# Designing a minibinder against a YbaK domain protein

The target is a YbaK/aminoacyl-tRNA synthetase-associated domain-containing protein from Desulfovibrionaceae, possibly represented here by a single domain.

Target sequence: MHGKEEAPAIRILEEAGEDVGRLEYRFVERGGTKDAARQLGLCEHDIVKSLVFDDGKGGRAVMALMHGDERVSLHKLQRLSGVPHLQPSSPENAERLTGYKPGGICPFGLPSPLPVFAQISLFNLGMLYINAGVRGVIAVIRPEALRLSGAVAGDILSGGPRR

The site combines helical residues, including Ile120, Phe123 and Leu146 to Ser149, with the Gly150–Ala151 loop and the strand that follows. The binder has 88 residues and meets it through helices 2 and 3.

Starting binder: MSKEEEEKVKKLVLKKLFKILKKAYKEKKPKVKITDEQKKELAEEIFEFSKELFFKIYEDGNLKLLYAIIEFQAFSMFKNYVEKLEKQ

Co-folded model of the target and the binder:
């Protein structure tokens, strides 16, 4: 492929034959998924955070995929991943581990293997909205496409799964 | 769930996992041969890893989600399994 690459996640998904939509918004530092939802007219629950956690020792790290308006339970993630002590990665460590700038982190095309765990309730969505590897670019996909990241589904929701 | 219902769900899920793993193998065409016995062993590992999740979804009565998650777990964990073997 000659020329400039678009968002890495969109390229990967298209090459695998997935239907993928593209949305763009003006990236705002520290705006989070709430800001993206506001700009795009989306429900924050349908936007997916790609959150990096590490053991604080330079050893093991994992990625969790969670609704934008929900939080990851460290206890559940530790149990599911088999990593006994996890903490949210600093923005600097998240960038180093994934190769993506914070605000653009996604589970696709990671340069080093990183176990990915997807919140099971993401599969109740018809479509989800996930960063595409570049700040300000969102991929629109069916939840099943997350398998292309090697993600394993489970319950990692803080405060229980009930709404 | 009763033990009887858990055994029913286990049998159902294992049968579907094995079928999906055979499909994933045909589609992936890995460099190493993976026998049917190895696929059955992997199906059991996937079930044991995910059984609390499968049981909860089944108890909730959401069979559509159950089948979707069985398929998702099978393809994802097969992908990871193949990558581990071929790294060798």
């Amino acid at each position: 492929m000659h020329g400039k690459e678009e968002a890495p996640a969109i390229r990967i998904l298209e090459e695998a034959g997935e239907d993928v939509g593209r949305l763009e918004y003006r990236f705002v530092e520290r705006g989070g998924t709430k800001d993206a939802a506001r700009q795009l007219g989306l429900c924050e629950h349908d936007i997916v955070k790609s959150l990096v956690f590490d053991d604080g020792k330079g050893g093991r790290a994992v990625m969790a995929l969670m609704h934008g308006d929900e939080r990851v339970s460290l206890h559940k993630l530790q149990r599911l991943s088999g990593v006994p002590h996890l903490q949210p990665s600093s923005p600097e460590n998240a960038e180093r581990l994934t190769g993506y700038k914070p605000g653009g982190i996604c589970p696709f095309g990671l340069p080093s293997p990183l176990p990915v765990f997807a919140q099971i309730s993401l599969f109740n969505l018809g479509m989800l909205y996930i960063n595409a590897g570049v700040r300000g670019v969102i991929a629109v996909i069916r939840p099943e496409a997350l398998r292309l990241s090697g993600a394993v589904a489970g319950d990692i929701l803080s405060g229980g799964p009930r709404r | 769930m009763s033990k009887e219902e858990e055994e029913k769900v286990k049998k159902l899920v294992l049968k579907k996992l094995f079928k999906i793993l055979k499909k994933a193998y045909k589609e992936k065409k890995p460099k190493v041969k993976i026998t049917d016995e190895q696929k059955k062993e992997l199906a059991e590992e996937i079930f044991e890893f995910s059984k609390e999740l499968f049981f909860k979804i089944y108890e909730d009565g959401n069979l559509k989600l159950l089948y979707a998650i069985i398929e998702f777990q099978a393809f994802s964990m097969f992908k990871n399994y193949v990558e581990k073997l071929e790294k060798q």

Nothing here is measured: structures are predicted, and effects on binding come from a model's assessment of the interface. Each candidate is compared with the parent, the best design so far. Residues belong to the binder unless marked as the target's.

## The face of helix 3

Problem: What do Leu65 to Ile and Phe72 to Val do together?

Solution: The candidate ranks lower and cannot be placed confidently. In the parent, Leu65 only grazes the target, but Phe72 lies against target Phe123, Glu144, Leu146, Arg147 and Ala151 to Ala153. Valine is probably too short to cover that patch.

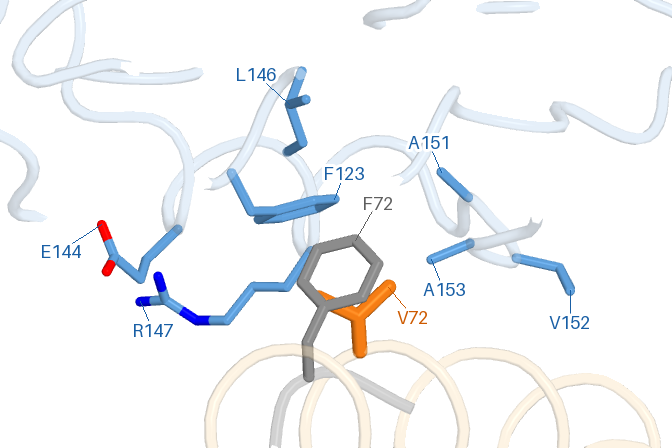
Phe72 to Val near target Phe123, Leu146 and Arg147, with the old side chain gray, the new one orange and target residues blue. Only one of the repeated predictions is pictured each time, with dashes for its possible hydrogen bonds; only those that persist from model to model count as bonds in the text.

Problem: How do Ser76 to Phe and Lys79 to Gln fare?

Solution: They are predicted to be strongly deleterious, leaving the pose uncertain. The parent's Ser76 sits against target Gly150 and hydrogen-bonds to the backbone of target Ala151. Phenylalanine lacks the hydroxyl and may crowd the loop; Lys79 has little contact to lose.

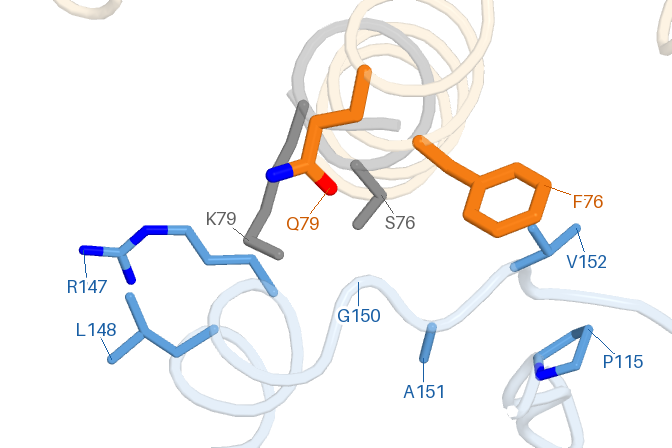
Ser76 to Phe and Lys79 to Gln beside target Arg147, Gly150 and Ala151.

Problem: What about Gln73 to Met with Asn80 to Gln?

Solution: This candidate ranks far lower, with no reliable pose. The original amides hydrogen-bond to the target backbone, Gln73 at Ala153 and Asn80 at Gly150. Methionine cannot replace the first bond, and the longer glutamine may misalign the second.

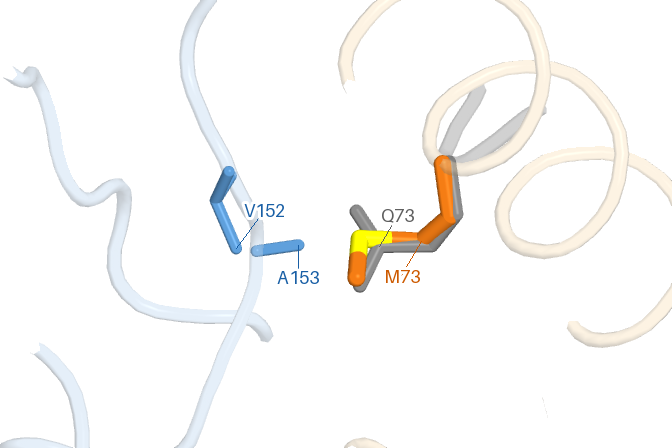
Gln73 to Met beside target Val152 and Ala153.

Problem: What follows from Met77 to Phe and Lys79 to Asn?

Solution: The pair ranks far higher and becomes the parent. Phe77 rests on target Val152, as methionine did, while Asn79 gives up lysine's faint contact with target Arg147, Leu148 and Gly150. A rigid ring may cover the valine better, or removing a positive charge near the arginine may help.

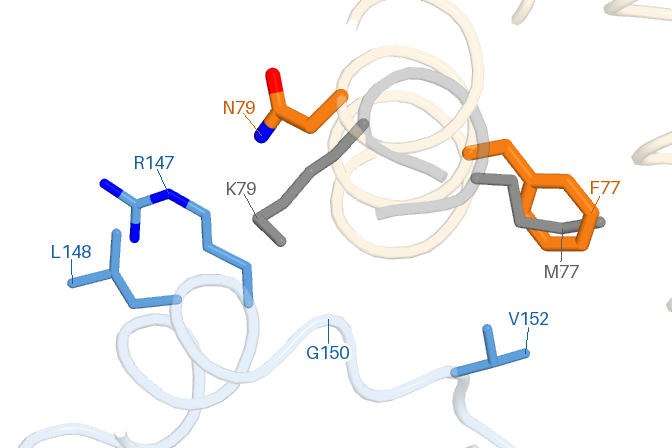
Met77 to Phe and Lys79 to Asn near target Arg147, Leu148 and Val152.

## The hydrophobic patch and its neighbors

Problem: What is the effect of Leu65 to Ala with Phe72 to Trp?

Solution: The ranking falls steeply. Ala65 loses leucine's contact with target Phe123. Trp72 reaches target Pro143 and hydrogen-bonds to the target's Ala151 backbone, but leaves its Arg147 and Val152. The larger ring may fit less well, though the shortened Ala65 could also be responsible.

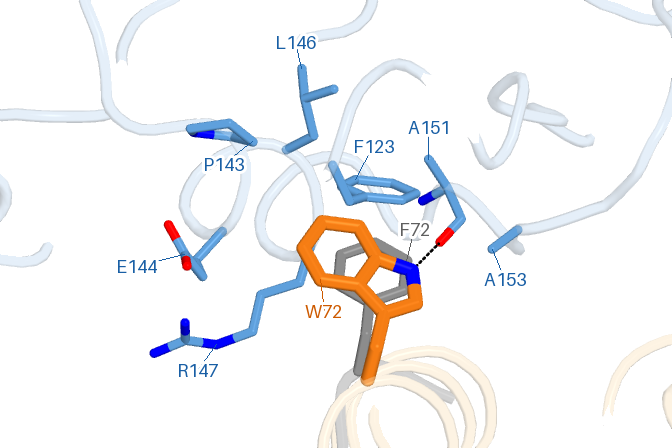
Phe72 to Trp among target Phe123, Pro143, Leu146 and Ala151.

Problem: How do Glu52 to Ala, in helix 2, and Ile69 to Pro compare with the parent?

Solution: They rank much lower, and the binder's placement is unclear. Alanine cannot keep the salt bridge from Glu52 to target Arg79. Ile69 packs against target Ile120, Phe123 and Ala153, and proline there probably distorts helix 3.

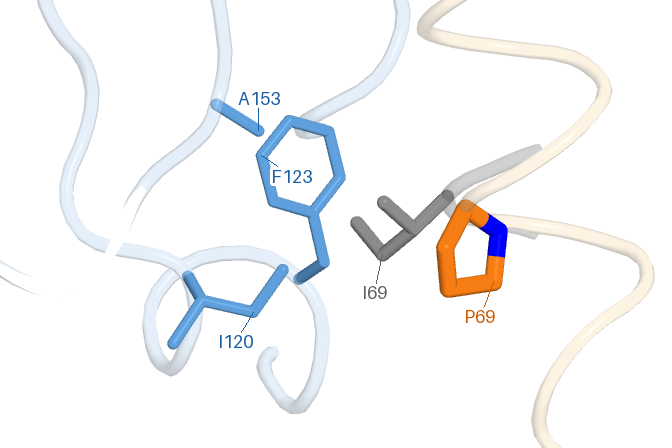
Ile69 to Pro, laid onto the parent's pose, near target Ile120, Phe123 and Ala153.

Problem: What happens with Leu65 to Gln and Phe75 to Tyr?

Solution: The combination is predicted to be deleterious. Gln65 trades packing on target Phe123 for a hydrogen bond to target Asn124, and Tyr75 loses a light touch on target Arg147. An exposed hydrogen bond, competing with water, may not repay the lost nonpolar contact.

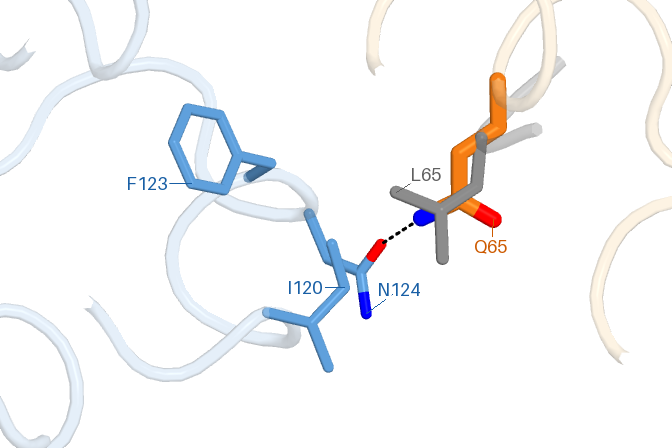
Leu65 to Gln near target Ile120, Phe123 and Asn124.

Problem: Where do Leu53 to Phe, Asn62 to Asp and Phe72 to Asp leave the design?

Solution: It ranks far lower, without a dependable pose. In the parent, Leu53 packs against target Ile120, and the loop residue Asn62 brushes target Asn124. Asp72 is a likely culprit, replacing a ring with a negative charge beside target Phe123, Leu146 and Glu144.

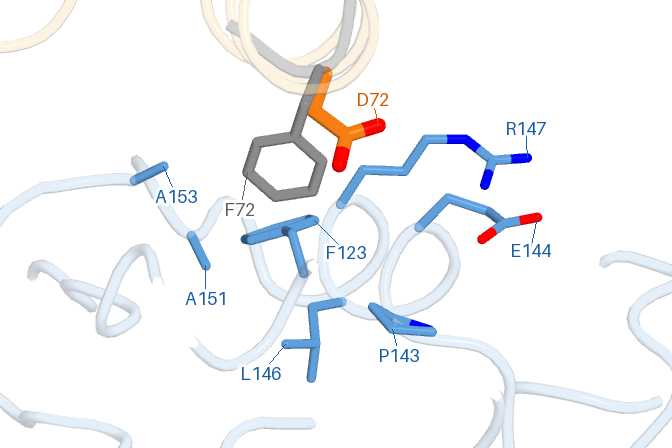
Phe72 to Asp, laid onto the parent's pose, near target Phe123, Glu144 and Leu146.

Problem: What comes of Phe75 to Trp, Ser76 to Gly and Asn80 to Pro?

Solution: A strongly deleterious effect is predicted, and no clear pose emerges. The parent's Phe75 and Asn80 touch the target only lightly, but Ser76 bonds to the backbone of target Ala151. Glycine removes that hydroxyl, and both glycine and proline tend to destabilize helices.

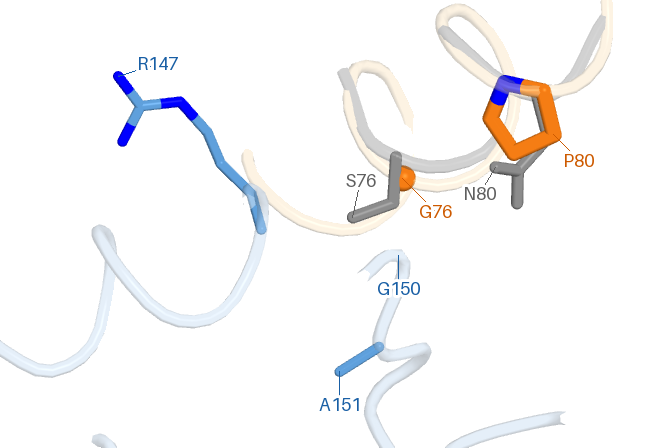
Ser76 to Gly and Asn80 to Pro, laid onto the parent's pose, beside target Arg147, Gly150 and Ala151.

## Where helices 2 and 3 meet the target

Problem: How does Lys56 to Asp with Ala68 to Met perform?

Solution: It ranks higher, and both substitutions carry forward. Asp56 gives up a salt bridge to target Asp155, while Met68 reaches target Phe123 and Glu144, where alanine made no lasting contact. The added packing plausibly outweighs the lost charge pair.

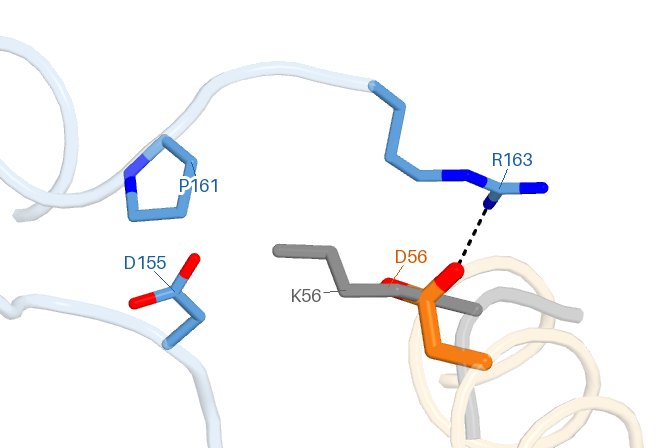
Lys56 to Asp near target Asp155, Pro161 and Arg163.

Problem: What do Phe72 to Met and Lys87 to Glu bring?

Solution: They are predicted to be neutral, so the parent stays. Met72 keeps target Phe123, Leu146, Arg147 and Ala151, and Glu87 drops a faint contact with target Pro113. Ser76 and Phe77 lose contacts while Ile69, Gln73 and Phe75 gain them. A flexible hydrophobic chain apparently can stand in for the ring.

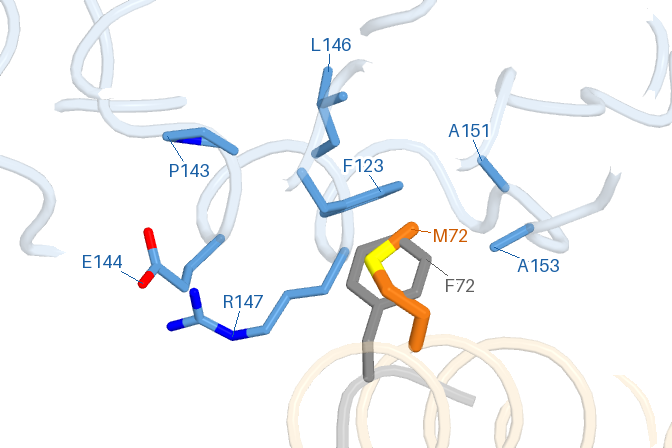
Phe72 to Met among target Phe123, Leu146, Arg147 and Ala151.

Problem: What results from Leu53 to Gly and Leu65 to Phe?

Solution: The candidate ranks lower. Phe65 extends leucine's reach from target Phe123 to Ile120 and Asn124, but Gly53 loses its hold on target Ile120. That loss, or a loosened helix 2, may outweigh the gain.

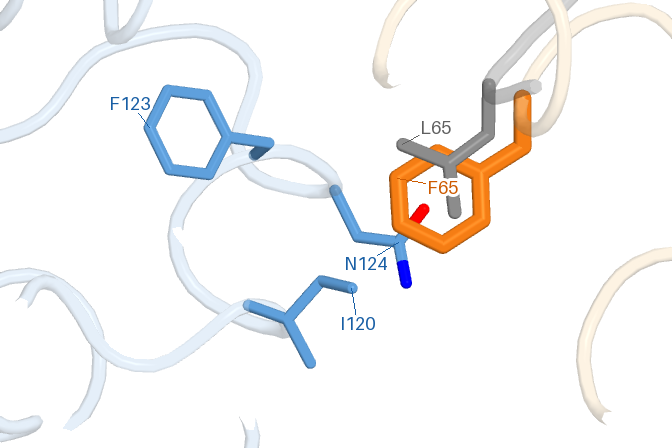
Leu65 to Phe near target Ile120, Phe123 and Asn124.

Problem: How do Leu53 to Phe, Ile69 to Lys and Gln73 to Arg affect the ranking?

Solution: It drops sharply, and the pose becomes doubtful. The parent's Leu53 and Ile69 cover target Ile120, while Gln73 bonds to the backbone of target Ala153. Lysine would put a charge on a nonpolar surface, and arginine may not reproduce the amide's bond.

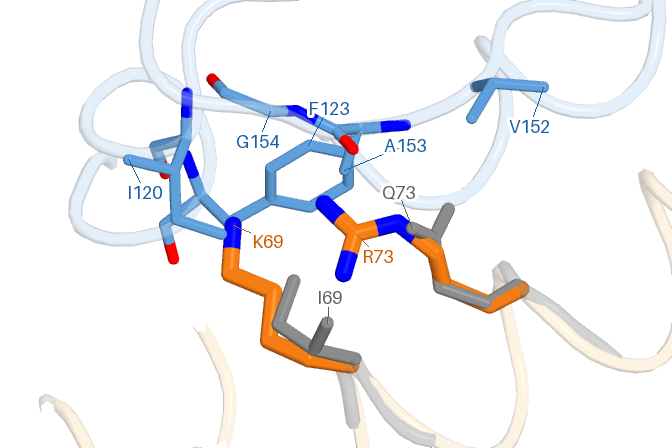
Ile69 to Lys and Gln73 to Arg, laid onto the parent's pose, near target Ile120, Phe123 and Ala153.

## The rim and the contacts beside it

Problem: What do Phe78 to Met and Asn79 to Leu change?

Solution: They are predicted to be beneficial and join the parent. Position 78 stays off the interface, but Leu79, unlike asparagine, packs against target Leu148. Phe75 also settles onto target Arg147, and Asn80 onto target Gly150. The leucine pairing and leucine's preference for helices are plausible explanations.

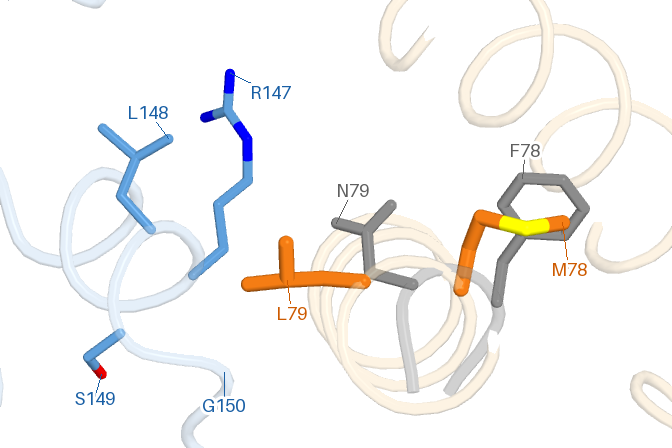
Phe78 to Met and Asn79 to Leu near target Arg147, Leu148 and Gly150.

Problem: What about Glu6 to Lys in helix 1, Phe54 to Leu and Glu83 to Arg?

Solution: The trio ranks higher and is kept. Positions 6 and 54 make no steady target contact before or after, and Arg83 only just reaches target Ser149. These contacts do not explain the gain.

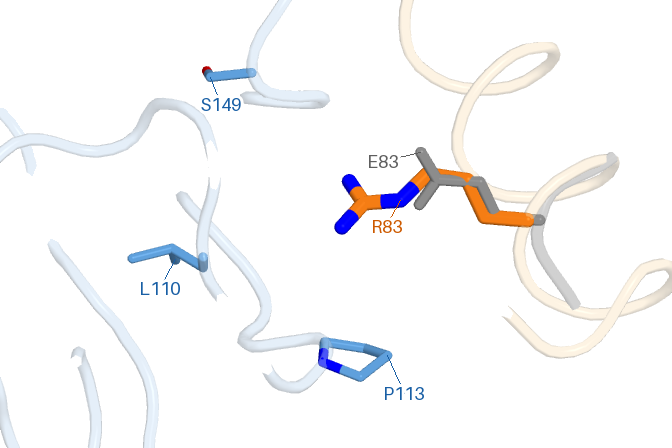
Glu83 to Arg near target Leu110, Pro113 and Ser149.

Problem: How do Leu53 to Met, Phe75 to Leu and Ser76 to Asp turn out?

Solution: They rank far lower, with no trustworthy placement. The first two alter packing on target Ile120 and Arg147. Asp76 may matter most, since it puts a charge against the target's Gly150–Ala151 backbone and cannot donate a hydrogen bond as serine can.

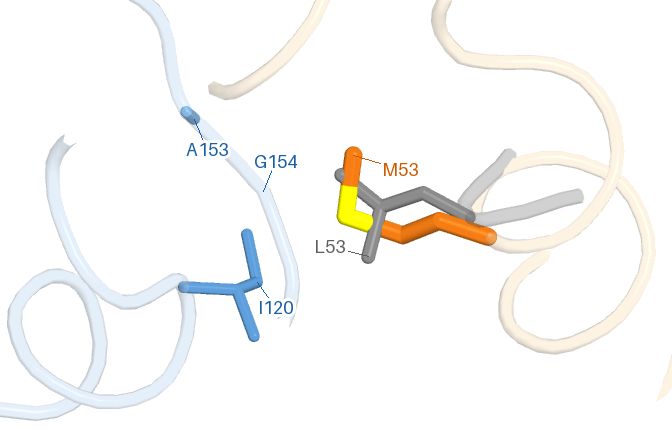
Leu53 to Met, laid onto the parent's pose, near target Ile120, Ala153 and Gly154.

Problem: What is the effect of Glu44 to Lys and Lys87 to Ala?

Solution: The ranking is essentially unchanged, and the parent stays. Neither position, in helix 2 or the tail, holds a steady target contact before or after, which fits a neutral prediction.

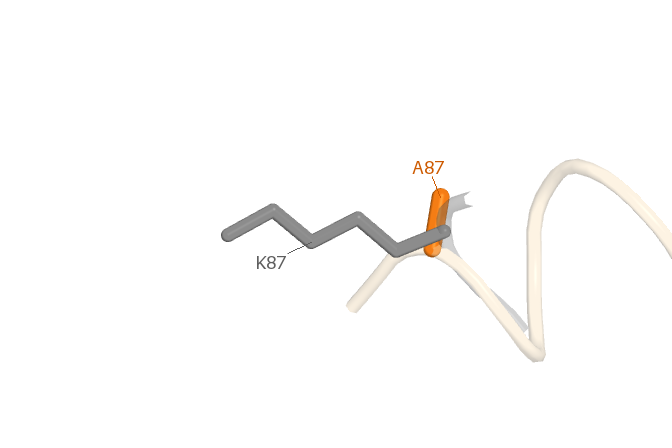
Lys87 to Ala, with no target residue close enough to be drawn.

## What the target wants from a binder

The best design is the candidate that introduced Lys6, Leu54 and Arg83, and it inherits Asp56, Met68, Phe77, Met78 and Leu79. It ranks far higher than the start, with a confidently predicted interface.

Final binder: MSKEEKEKVKKLVLKKLFKILKKAYKEKKPKVKITDEQKKELAEEIFEFSKELLFDIYEDGNLKLLYMIIEFQAFSFMLNYVRKLEKQ

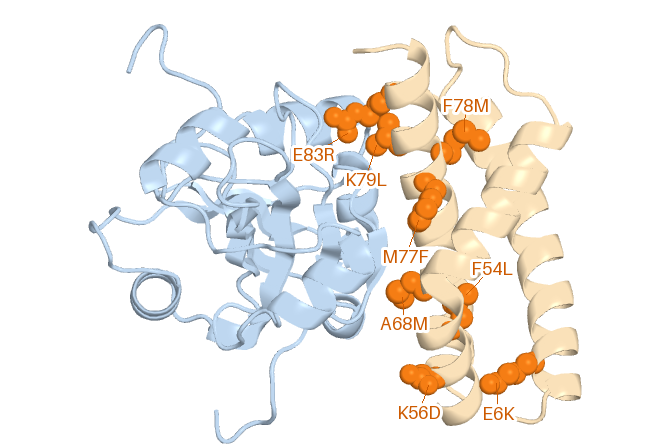
The final complex, with the target pale blue, the binder pale orange and side chains that differ from the start as orange spheres.

Because substitutions come in groups, single-position preferences are inferences. The predictions favor a hydrophobic center: Phe72, or possibly methionine, over target Phe123 and Leu146, with Leu53 and Ile69 on target Ile120. Around it, they favor Met68 against target Phe123, Phe49 and Phe77 on target Val152, Phe75 on target Arg147 and Leu79 on target Leu148. Leu65 is worth keeping, as every candidate replacing it ranks lower.

The target's exposed backbone appears to want neutral polar partners: Gln73 for its Ala153, Ser76 for its Ala151 and Asn80 for its Gly150. The predictions argue against charges at 69, 72 or 76, bulk at 76, valine or tryptophan at 72, and glycine or proline within the contacting helices.